# A helical minibinder against a bacterial HD domain-containing protein

The starting design is a 65-residue helical minibinder that presents three of its helices to the target, a bacterial HD domain-containing protein.

Target sequence: MSSGLSQRFEDALTFTARLHATQTRKGTEIPYIAHLLAVASLVITHGGDQDEAIAGLFHDTIEDQGGRPTWEMIRAQFGERVAAIIDGCTDTDVQLKPPWRERKERYLHHLRAASPSVKLVAAAVCEV

Starting design: MLLKAIEFFKENPKLAKKELKKEFGEEFVPKNFEKIIENMDEPESKREFAQILVEMAKKERKEIQ

In silico complex, binder last:
């Protein structure tokens, strides 16, 4: 019956709505929050816990909004586990295009090393 | 990071399938993997790829248990 979502999730909804208030989906007028809500919904549907759903709402913070300072605010308010999931979802080295073999090793390593929580959030992001 | 891997897999889906089977085992790499990767702009393919990641996560949690 209870979804296991609490005031923390409500606070995260408010936080992400304010953070992305003027942002739209690339090439459209659709508010970006629609994407974030869809991600969080899928995390929950896939059986994710509250921290994973919150991380879904914040998954692109480092890359798109506020960078590390905003990530630190999220860590302080929502905890180390949420912050770690966001960090695991962040692409750290996308401008280089090394040979296929090196890219293979890099991406296979990241896929194996990504936590179950990171995989769930990434799956939701992919599906949206 | 994981989402960027899709662009990488698109460059050679057949080789990517072979390497993923070696790395993670056949149970995580469906027979239609190449078709999924080739059609990642389609909602159905996105769902199928997402399900692969979900199953990996679920298995890893059971093994940590």
């Amino acid at each position: 019956m209870s979804s296991g979502l609490s005031q923390r999730f409500e606070d995260a909804l408010t936080f992400t709505a304010r953070l992305h208030a003027t942002q739209t989906r690339k090439g459209t007028e659709i508010p970006y929050i629609a994407h974030l809500l869809a991600v969080a919904s899928l995390v929950i549907t896939h059986g994710g816990d509250q921290d994973e759903a919150i991380a879904g709402l914040f998954h692109d913070t480092i890359e798109d909004q506020g960078g590390r300072p905003t990530w630190e605010m999220i860590r302080a308010q929502f905890g180390e586990r949420v912050a770690a999931i966001i960090d695991g979802c962040t692409d750290t080295d996308v401008q280089l295009k090394p040979p296929w073999r090196e890219r293979k090793e890099r991406y296979l390593h990241h896929l194996r090393a990504a936590s179950p929580s990171v995989k769930l959030v990434a799956a939701a992001v992919c599906e949206v | 990071m994981l989402l960027k891997a899709i662009e990488f897999f698109k460059e050679n889906p057949k080789l990517a399938k072979k390497e993923l089977k070696k790395e993670f085992g056949e149970e995580f790499v469906p027979k239609n993997f190449e078709k999924i990767i080739e059609n990642m702009d389609e909602p159905e393919s996105k769902r199928e790829f997402a399900q692969i990641l979900v199953e990996m996560a679920k298995k890893e949690r059971k093994e940590i248990q």

Binder helices 1 and 2 lie along the target helix running from Trp100 to Arg112, and the start of helix 1 also reaches the target's Asp91 and Ala122. Binder helix 4 covers the target from Pro116 to Glu127. Nonpolar contacts dominate, accompanied by salt bridges to target residues such as Lys104, Arg112 and Lys119.

All structures and outcomes here come from computation, and none has been measured. Each design is made from, and compared with, the best so far, called the template. Replaced residues always belong to the binder.

## The faces of helices 1, 2 and 4

Will Glu23 to Asp, Phe49 to Ile and Ala50 to Glu let the binder engage the target more strongly?

Result: No, far less strongly, by prediction, and no reliable pose emerges. In the template, Glu23 pairs with target Arg112, Phe49 touches target Cys126, and Ala50 sits against target Ala123 and Glu127. A new acid beside Glu127 may be repelled, though any of the replacements could contribute.

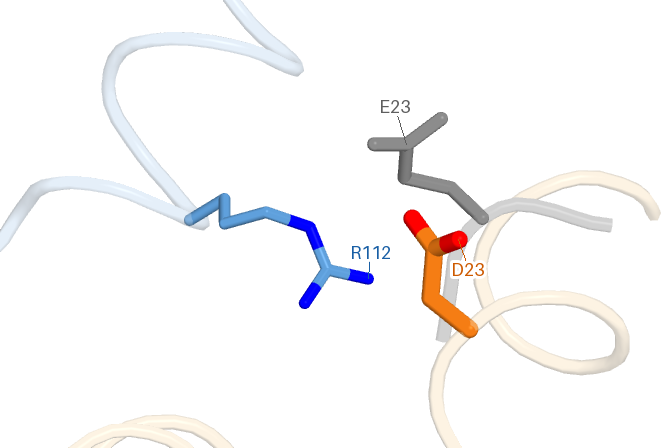
Glu23 to Asp near target Arg112, overlaid on the template's pose, with the old side chain gray, the new one orange and target residues blue. These views use one predicted model apiece and draw its polar contacts as dashes; some don't hold up in repeat predictions, and the text doesn't count them.

Suppose someone swaps in Leu20 to Gln and Leu53 to Asn. Is that an upgrade for binding?

Result: No, a large predicted downgrade, with no dependable pose. Leu20 rests on target Leu108, and Leu53 on target Ala122 and Ala123. Amides probably suit these surfaces poorly, since they give up hydrogen bonds to water when buried.

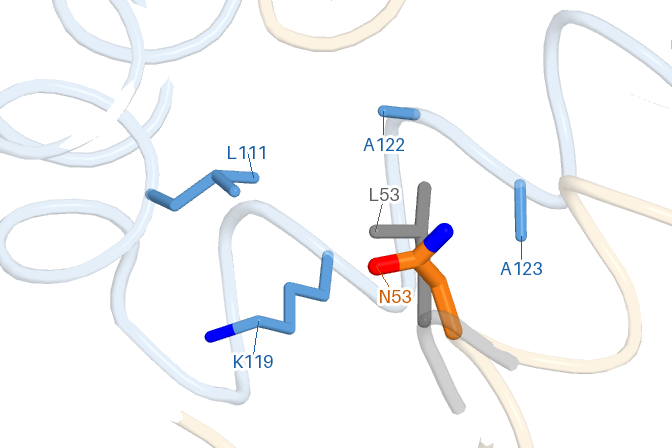
Leu53 to Asn, with target Leu111, Lys119, Ala122 and Ala123.

What is the likely effect of Leu2 to Ser, Glu11 to Asn and Leu53 to Glu?

Result: Likely a large loss in binding, and the placement becomes uncertain. The replacements remove the leucine that meets target Leu111 and Ala122, neutralize the partner of target Lys97 and Arg103, and put a charge where Leu53 covers nonpolar surface.

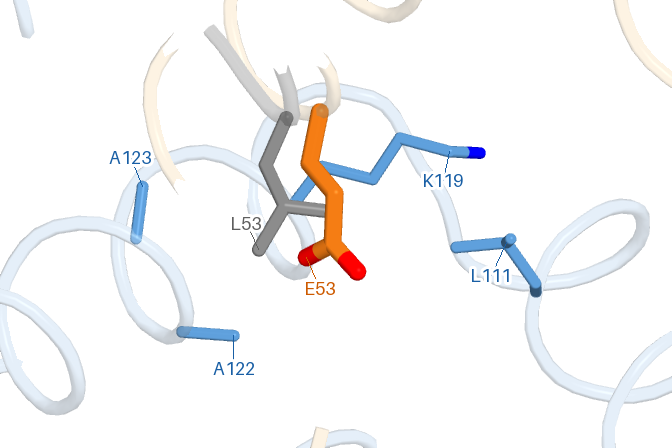
Leu53 to Glu, overlaid on the template's pose, with target Leu111, Lys119, Ala122 and Ala123.

Is the design with Leu15 to Tyr and Leu20 to Gly worth pursuing for binding?

Result: No, it is predicted to bind far worse and finds no convincing pose. The template's leucines meet target Trp100 and Leu108, respectively. Tyrosine is bulkier, while glycine has no side chain and may destabilize helix 2.

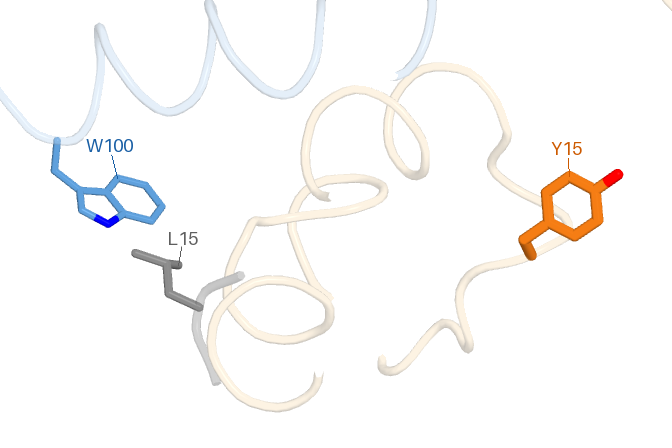
Leu15 to Tyr, overlaid on the template's pose, beside target Trp100.

Is binding lower or higher after Leu2 to Ile and Glu23 to Gln?

Result: Neither; predicted binding is essentially the same, and the template stays. Ile2 keeps target Leu111 and Ala122 and adds Lys119. Gln23 only grazes target Arg112, and binder Glu19 loses target Lys104. New nonpolar contacts, such as binder Phe9 with target Leu108, may offset the lost salt bridges.

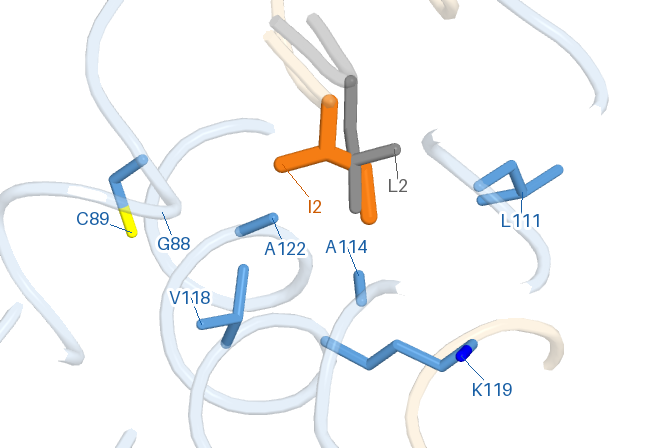
Leu2 to Ile among target residues including Leu111, Lys119 and Ala122.

Will Leu15 to Ala and Ala57 to Trp strengthen the binder's hold?

Result: No, the predicted hold is far weaker, without a trustworthy pose. Alanine offers target Trp100 less surface than leucine does. Ala57 lies close against target Pro116 and Leu120, where an indole ring may not fit.

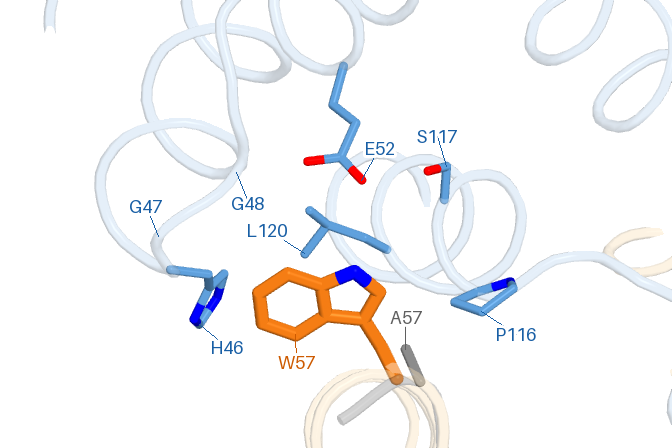
Ala57 to Trp, with target His46, Pro116, Ser117 and Leu120 among its neighbors.

## The start of helix 1 and the helices beside it

Would Leu3 to Phe, Glu19 to Trp and Leu20 to Val be an upgrade for binding?

Result: Yes, a predicted upgrade, and this design becomes the template. Leu3 touches target Val125 and Cys126, whereas Phe3 spans Cys89, Ala122 and Val125. Trp19 trades a salt bridge with target Lys104 for contact with Leu108, Leu111 and Arg112. Val20 makes no lasting target contact, so Leu20's touch on Leu108 is dispensable here. The aromatic rings plausibly bury more nonpolar surface, but neither is tested alone.

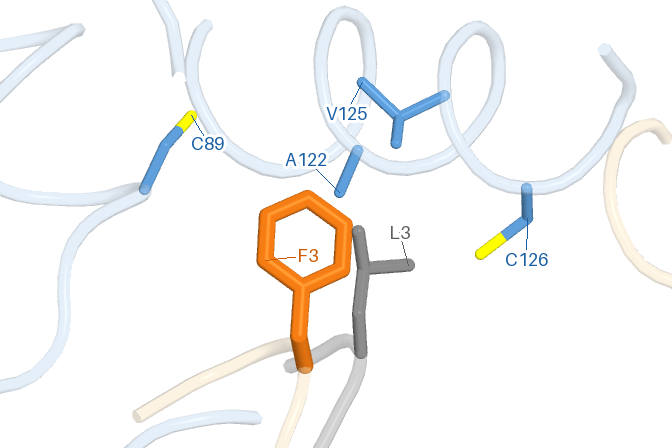
Leu3 to Phe, with target Cys89, Ala122, Val125 and Cys126.

What should we expect from Phe3 to Leu with Leu53 to Glu?

Result: Likely a large loss in binding, with no reliable pose. Phe3's ring leaves the patch around target Cys89, and a charge replaces the leucine on target Ala123. Since the starting design docks with Leu3, suspicion falls mainly on Glu53.

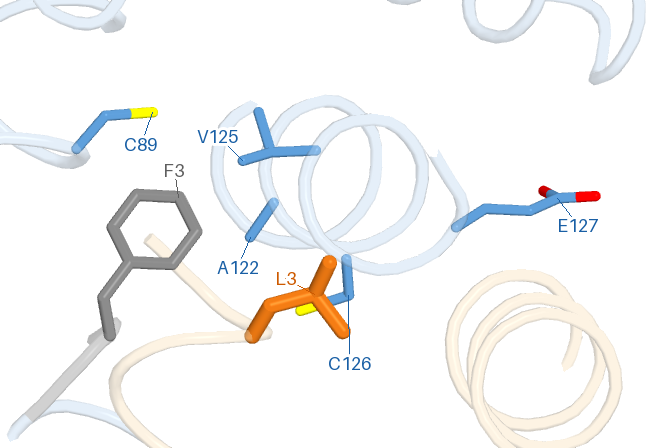
Phe3 to Leu, overlaid on the template's pose, near target Cys89, Ala122 and Val125.

Is Met1 to His with Ala57 to Phe worth pursuing?

Result: No, its modelled binding is far worse and its position unresolved. In the template, Met1 hydrogen-bonds through its backbone to target Thr90 and Asp91 and leans on Tyr107 and His110. Histidine may fit there less readily, and phenylalanine may crowd target Pro116.

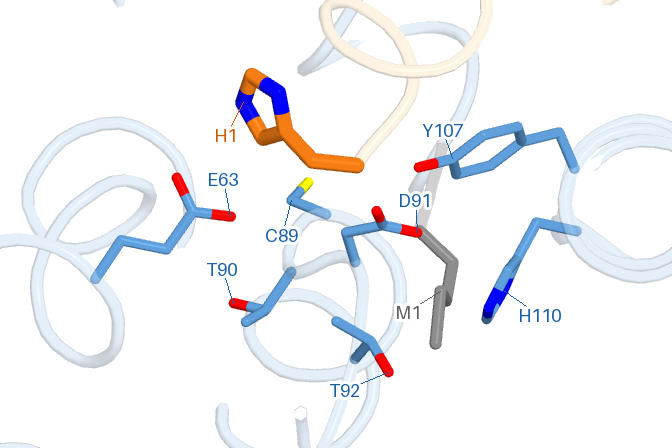
Met1 to His, with target Thr90, Asp91, Tyr107 and His110.

Does binding fall or rise after Leu2 to Arg, Phe9 to Tyr and Lys46 to Arg?

Result: It falls sharply in the prediction. Arg2 gives up leucine's contacts with target Leu111, Val118 and Ala122 and merely brushes Cys89. Tyr9 keeps target Leu108 but loses Leu111. Arg46 adds a hydrogen bond to the target's Cys126 backbone, apparently too little to repay the lost nonpolar contact.

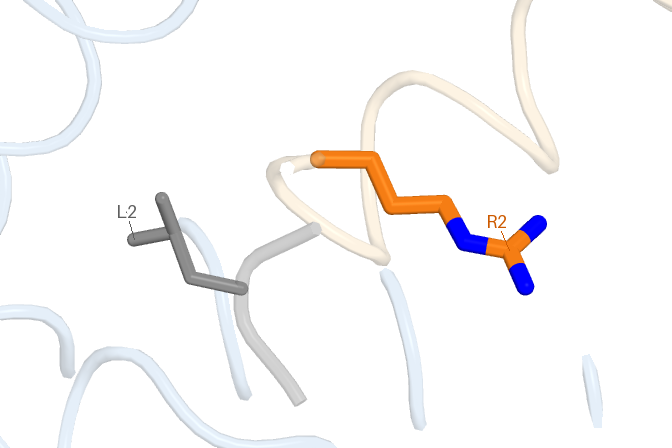
Leu2 to Arg, with the template overlaid on the new pose and no target residue near enough to draw.

## Helix 4 and the aromatic side of helix 1

Will Ala50 to Met and Leu53 to Met tighten binding?

Result: No, binding is predicted to be far weaker. Met50 adds target Leu42, His46 and Ala124 to alanine's contacts, and Met53 adds Lys119, while binder Val54 loses target Leu120. The longer side chains touch more, but perhaps push helix 4 out of its seat.

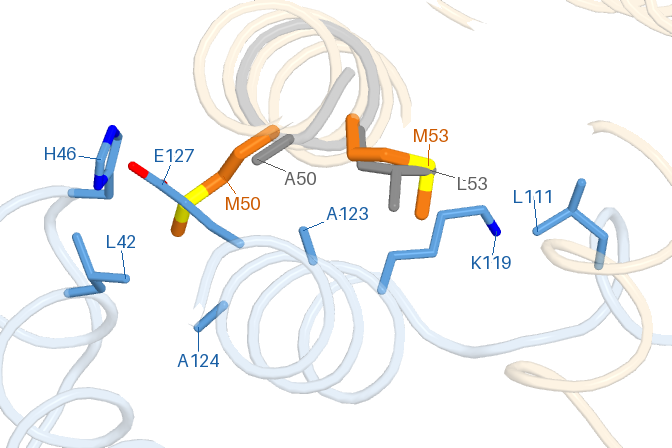
Ala50 to Met and Leu53 to Met, with target residues including Leu42, His46, Lys119 and Ala123.

Suppose we take Met1 to Tyr and Phe8 to Pro. Is that an upgrade?

Result: No, a large computed downgrade. Tyr1 touches target Cys89 and His110 but lacks Met1's backbone hydrogen bonds. Pro8 meets target Arg103 and Lys104 but loses the phenylalanine's contacts with Trp100 and Leu108. Proline may also distort helix 1, consistent with binder Phe3 slipping off target Cys89 and Val125.

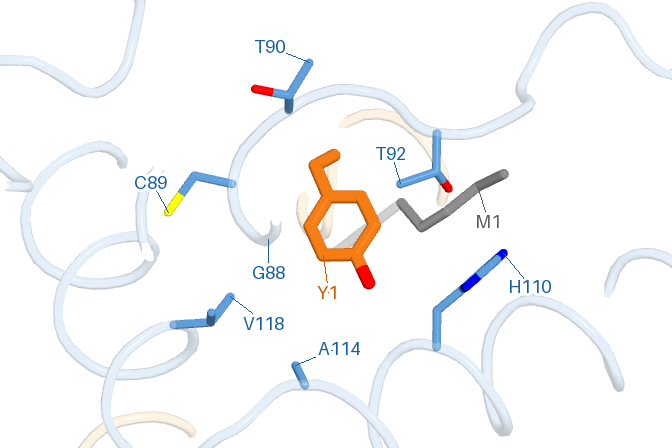
Met1 to Tyr, with target Cys89, Thr90 and His110 among the residues shown.

What is the likely effect of Phe9 to Trp, Leu15 to Trp and Gln51 to Ile?

Result: Likely a large loss in binding. Trp9 keeps target Leu111 but loses Leu108, Trp15 moves from target Trp100 toward Leu108, and Ile51 loses glutamine's faint touch on target His46. Binder Met1 and Phe3 also shed contacts, suggesting that the larger rings displace helix 1.

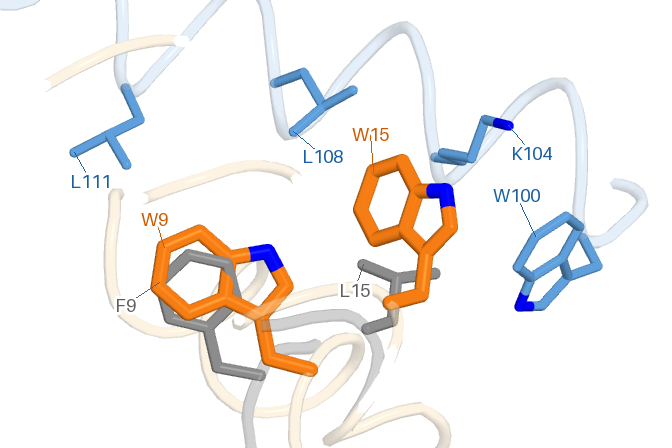
Leu15 to Trp and Phe9 to Trp, with target Trp100, Lys104, Leu108 and Leu111.

Is the design with Lys4 to Asn and Leu53 to Glu worth pursuing?

Result: No, it is expected to bind far worse and has no credible pose. Asparagine cannot keep Lys4's salt bridge with target Asp91. Glu53 again brings a charge to the site by target Ala123, and every design carrying it has lost its pose.

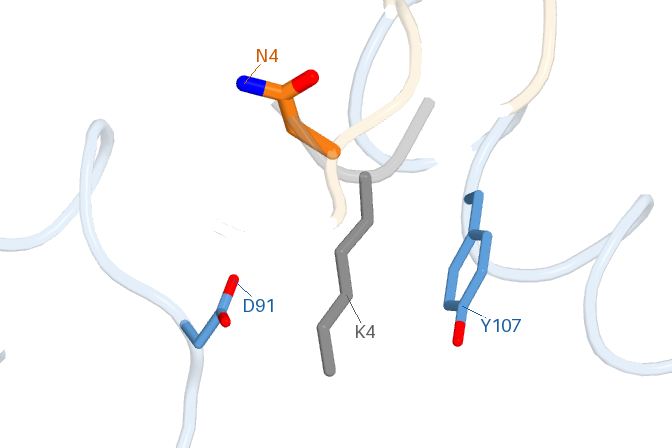
Lys4 to Asn, overlaid on the template's pose, with target Asp91 and Tyr107.

## Helix 3, helix 4 and the rim of the interface

Is binding lower or higher after Ile37 to Leu and Glu42 to Lys?

Result: Higher, by prediction, and this design becomes the template. Neither position, in helix 3 and the following loop, holds a steady target contact before or after, and binder Leu15 loses target Trp100 and Lys104. The contacts do not explain the gain; an effect on the binder's own fold is possible.

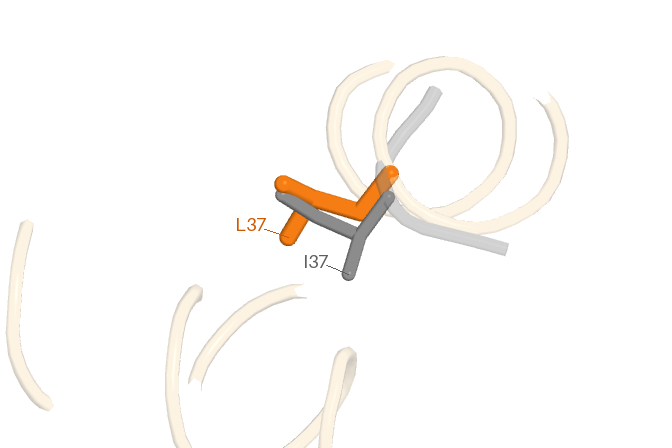
Ile37 to Leu, with no target residue close enough to draw.

Will Glu23 to Asn, Leu53 to Phe and Ala57 to Leu let the binder engage more strongly?

Result: No, far less strongly in the model. Asn23 loses the salt bridge with target Arg112. Phe53 spreads from target Ala123 onto Leu111 and Lys119, and Leu57 shifts from target Pro116 to Lys119 and Leu120. Because the design with Gln23 holds level without that bridge, added bulk on helix 4 is the likelier cause.

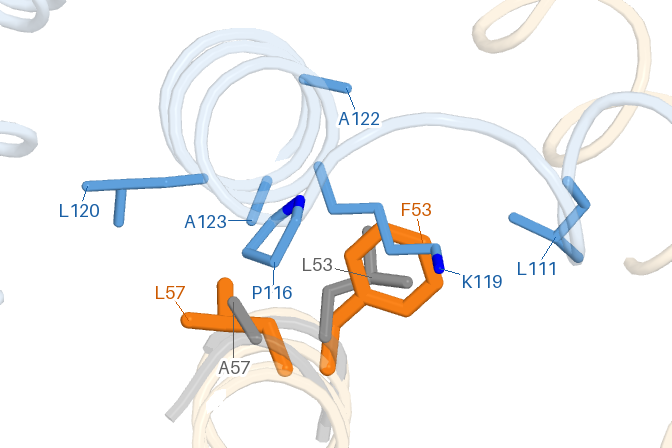
Leu53 to Phe and Ala57 to Leu, with target residues including Leu111, Pro116, Lys119 and Leu120.

Would Lys4 to Thr and Lys22 to Glu be an upgrade for binding?

Result: Yes, a predicted upgrade, which becomes the template. Like the lysine, Thr4 touches target Tyr107, and it now hydrogen-bonds to target Asp91 through both backbone and side chain. Position 22, previously without a steady partner, forms a salt bridge with target Lys104. Binder Phe8 and Phe9 gain target Tyr107 as Met1 leaves it. Either new polar pairing could contribute.

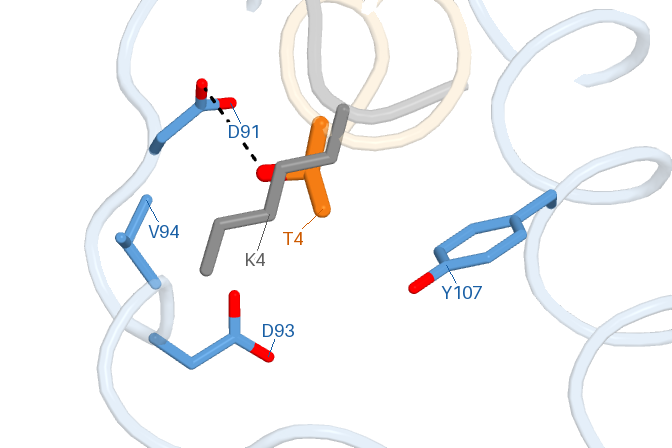
Lys4 to Thr, with target Asp91, Asp93, Val94 and Tyr107.

What is the likely effect of Met1 to Glu and Ala57 to Val?

Result: Likely a loss in binding. Glu1 stays against target Asp91, leaves Thr90 and hydrogen-bonds to Thr92 and His110. Val57 adds target Lys119 to Pro116 and Leu120, but binder Leu53 and Val54 lose target Ala122 and Leu120, respectively. Even valine may lift helix 4, and Glu1 may be repelled by Asp91.

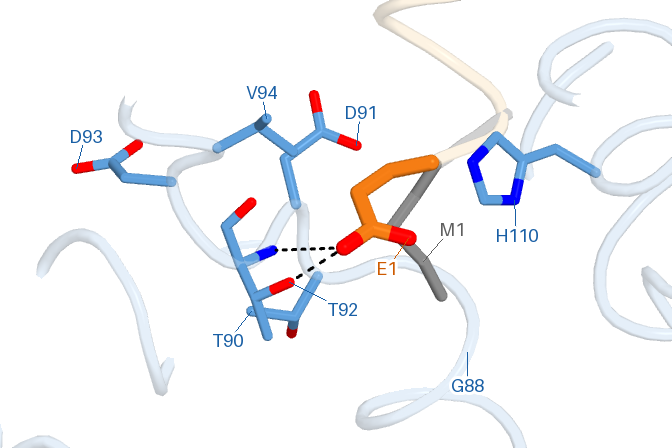
Met1 to Glu, with target residues including Thr90, Asp91, Thr92 and His110.

Is the design with Phe3 to Lys, Trp19 to Glu and Glu23 to Phe worth pursuing?

Result: No, it is predicted to bind far worse. Lys3 abandons target Cys89, Ala122 and Val125 and only skims Asp91. Glu19 keeps target Leu108 but loses Arg103 and Lys104, and Phe23 touches target Arg112 without a salt bridge. Binder Glu22 also loses its bridge. Reduced nonpolar burial and lost charge pairs probably both matter.

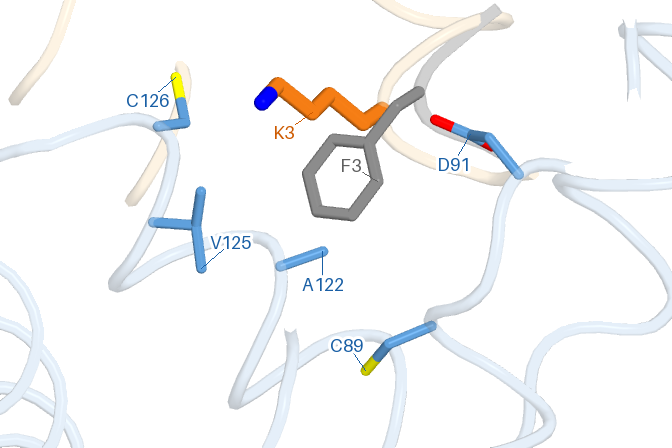
Phe3 to Lys, with target Cys89, Asp91, Ala122, Val125 and Cys126.

## The whole interface

The best design carries Phe3, Thr4, Trp19, Val20, Glu22, Leu37 and Lys42. It is predicted to bind far better than the starting design, with a confidently modelled interface.

Final design: MLFTAIEFFKENPKLAKKWVKEEFGEEFVPKNFEKILENMDKPESKREFAQILVEMAKKERKEIQ

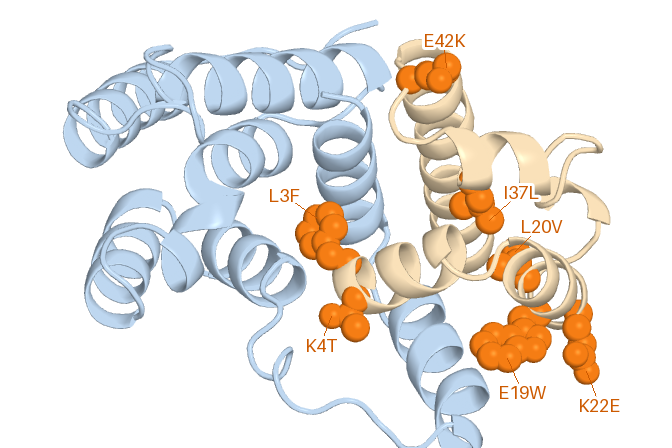
The final complex, with the target pale blue, the binder pale orange and side chains that differ from the start as orange spheres.

What does this target want? Every design changes several residues, so preferences at single positions are inferences. The predictions favor a nonpolar anchor at the start of helix 1: Leu or Ile at position 2 against target Leu111 and Ala122, and Phe3 over target Cys89 and Val125. They favor Phe8, Phe9 and Trp19 along the target helix bearing Trp100, Tyr107 and Leu108. Around these, polar side chains suit the target's charges: Thr4 for Asp91, Glu22 for Lys104 and, less critically, Glu23 for Arg112.

On helix 4 they favor a close fit, with Ala50 and Leu53 against target Ala123 and Ala57 against target Pro116 and Leu120. They disfavor larger residues at these positions, polar or charged ones at 2, 3 and 53, proline within helix 1, and the tested ring or acidic substitutes for Met1.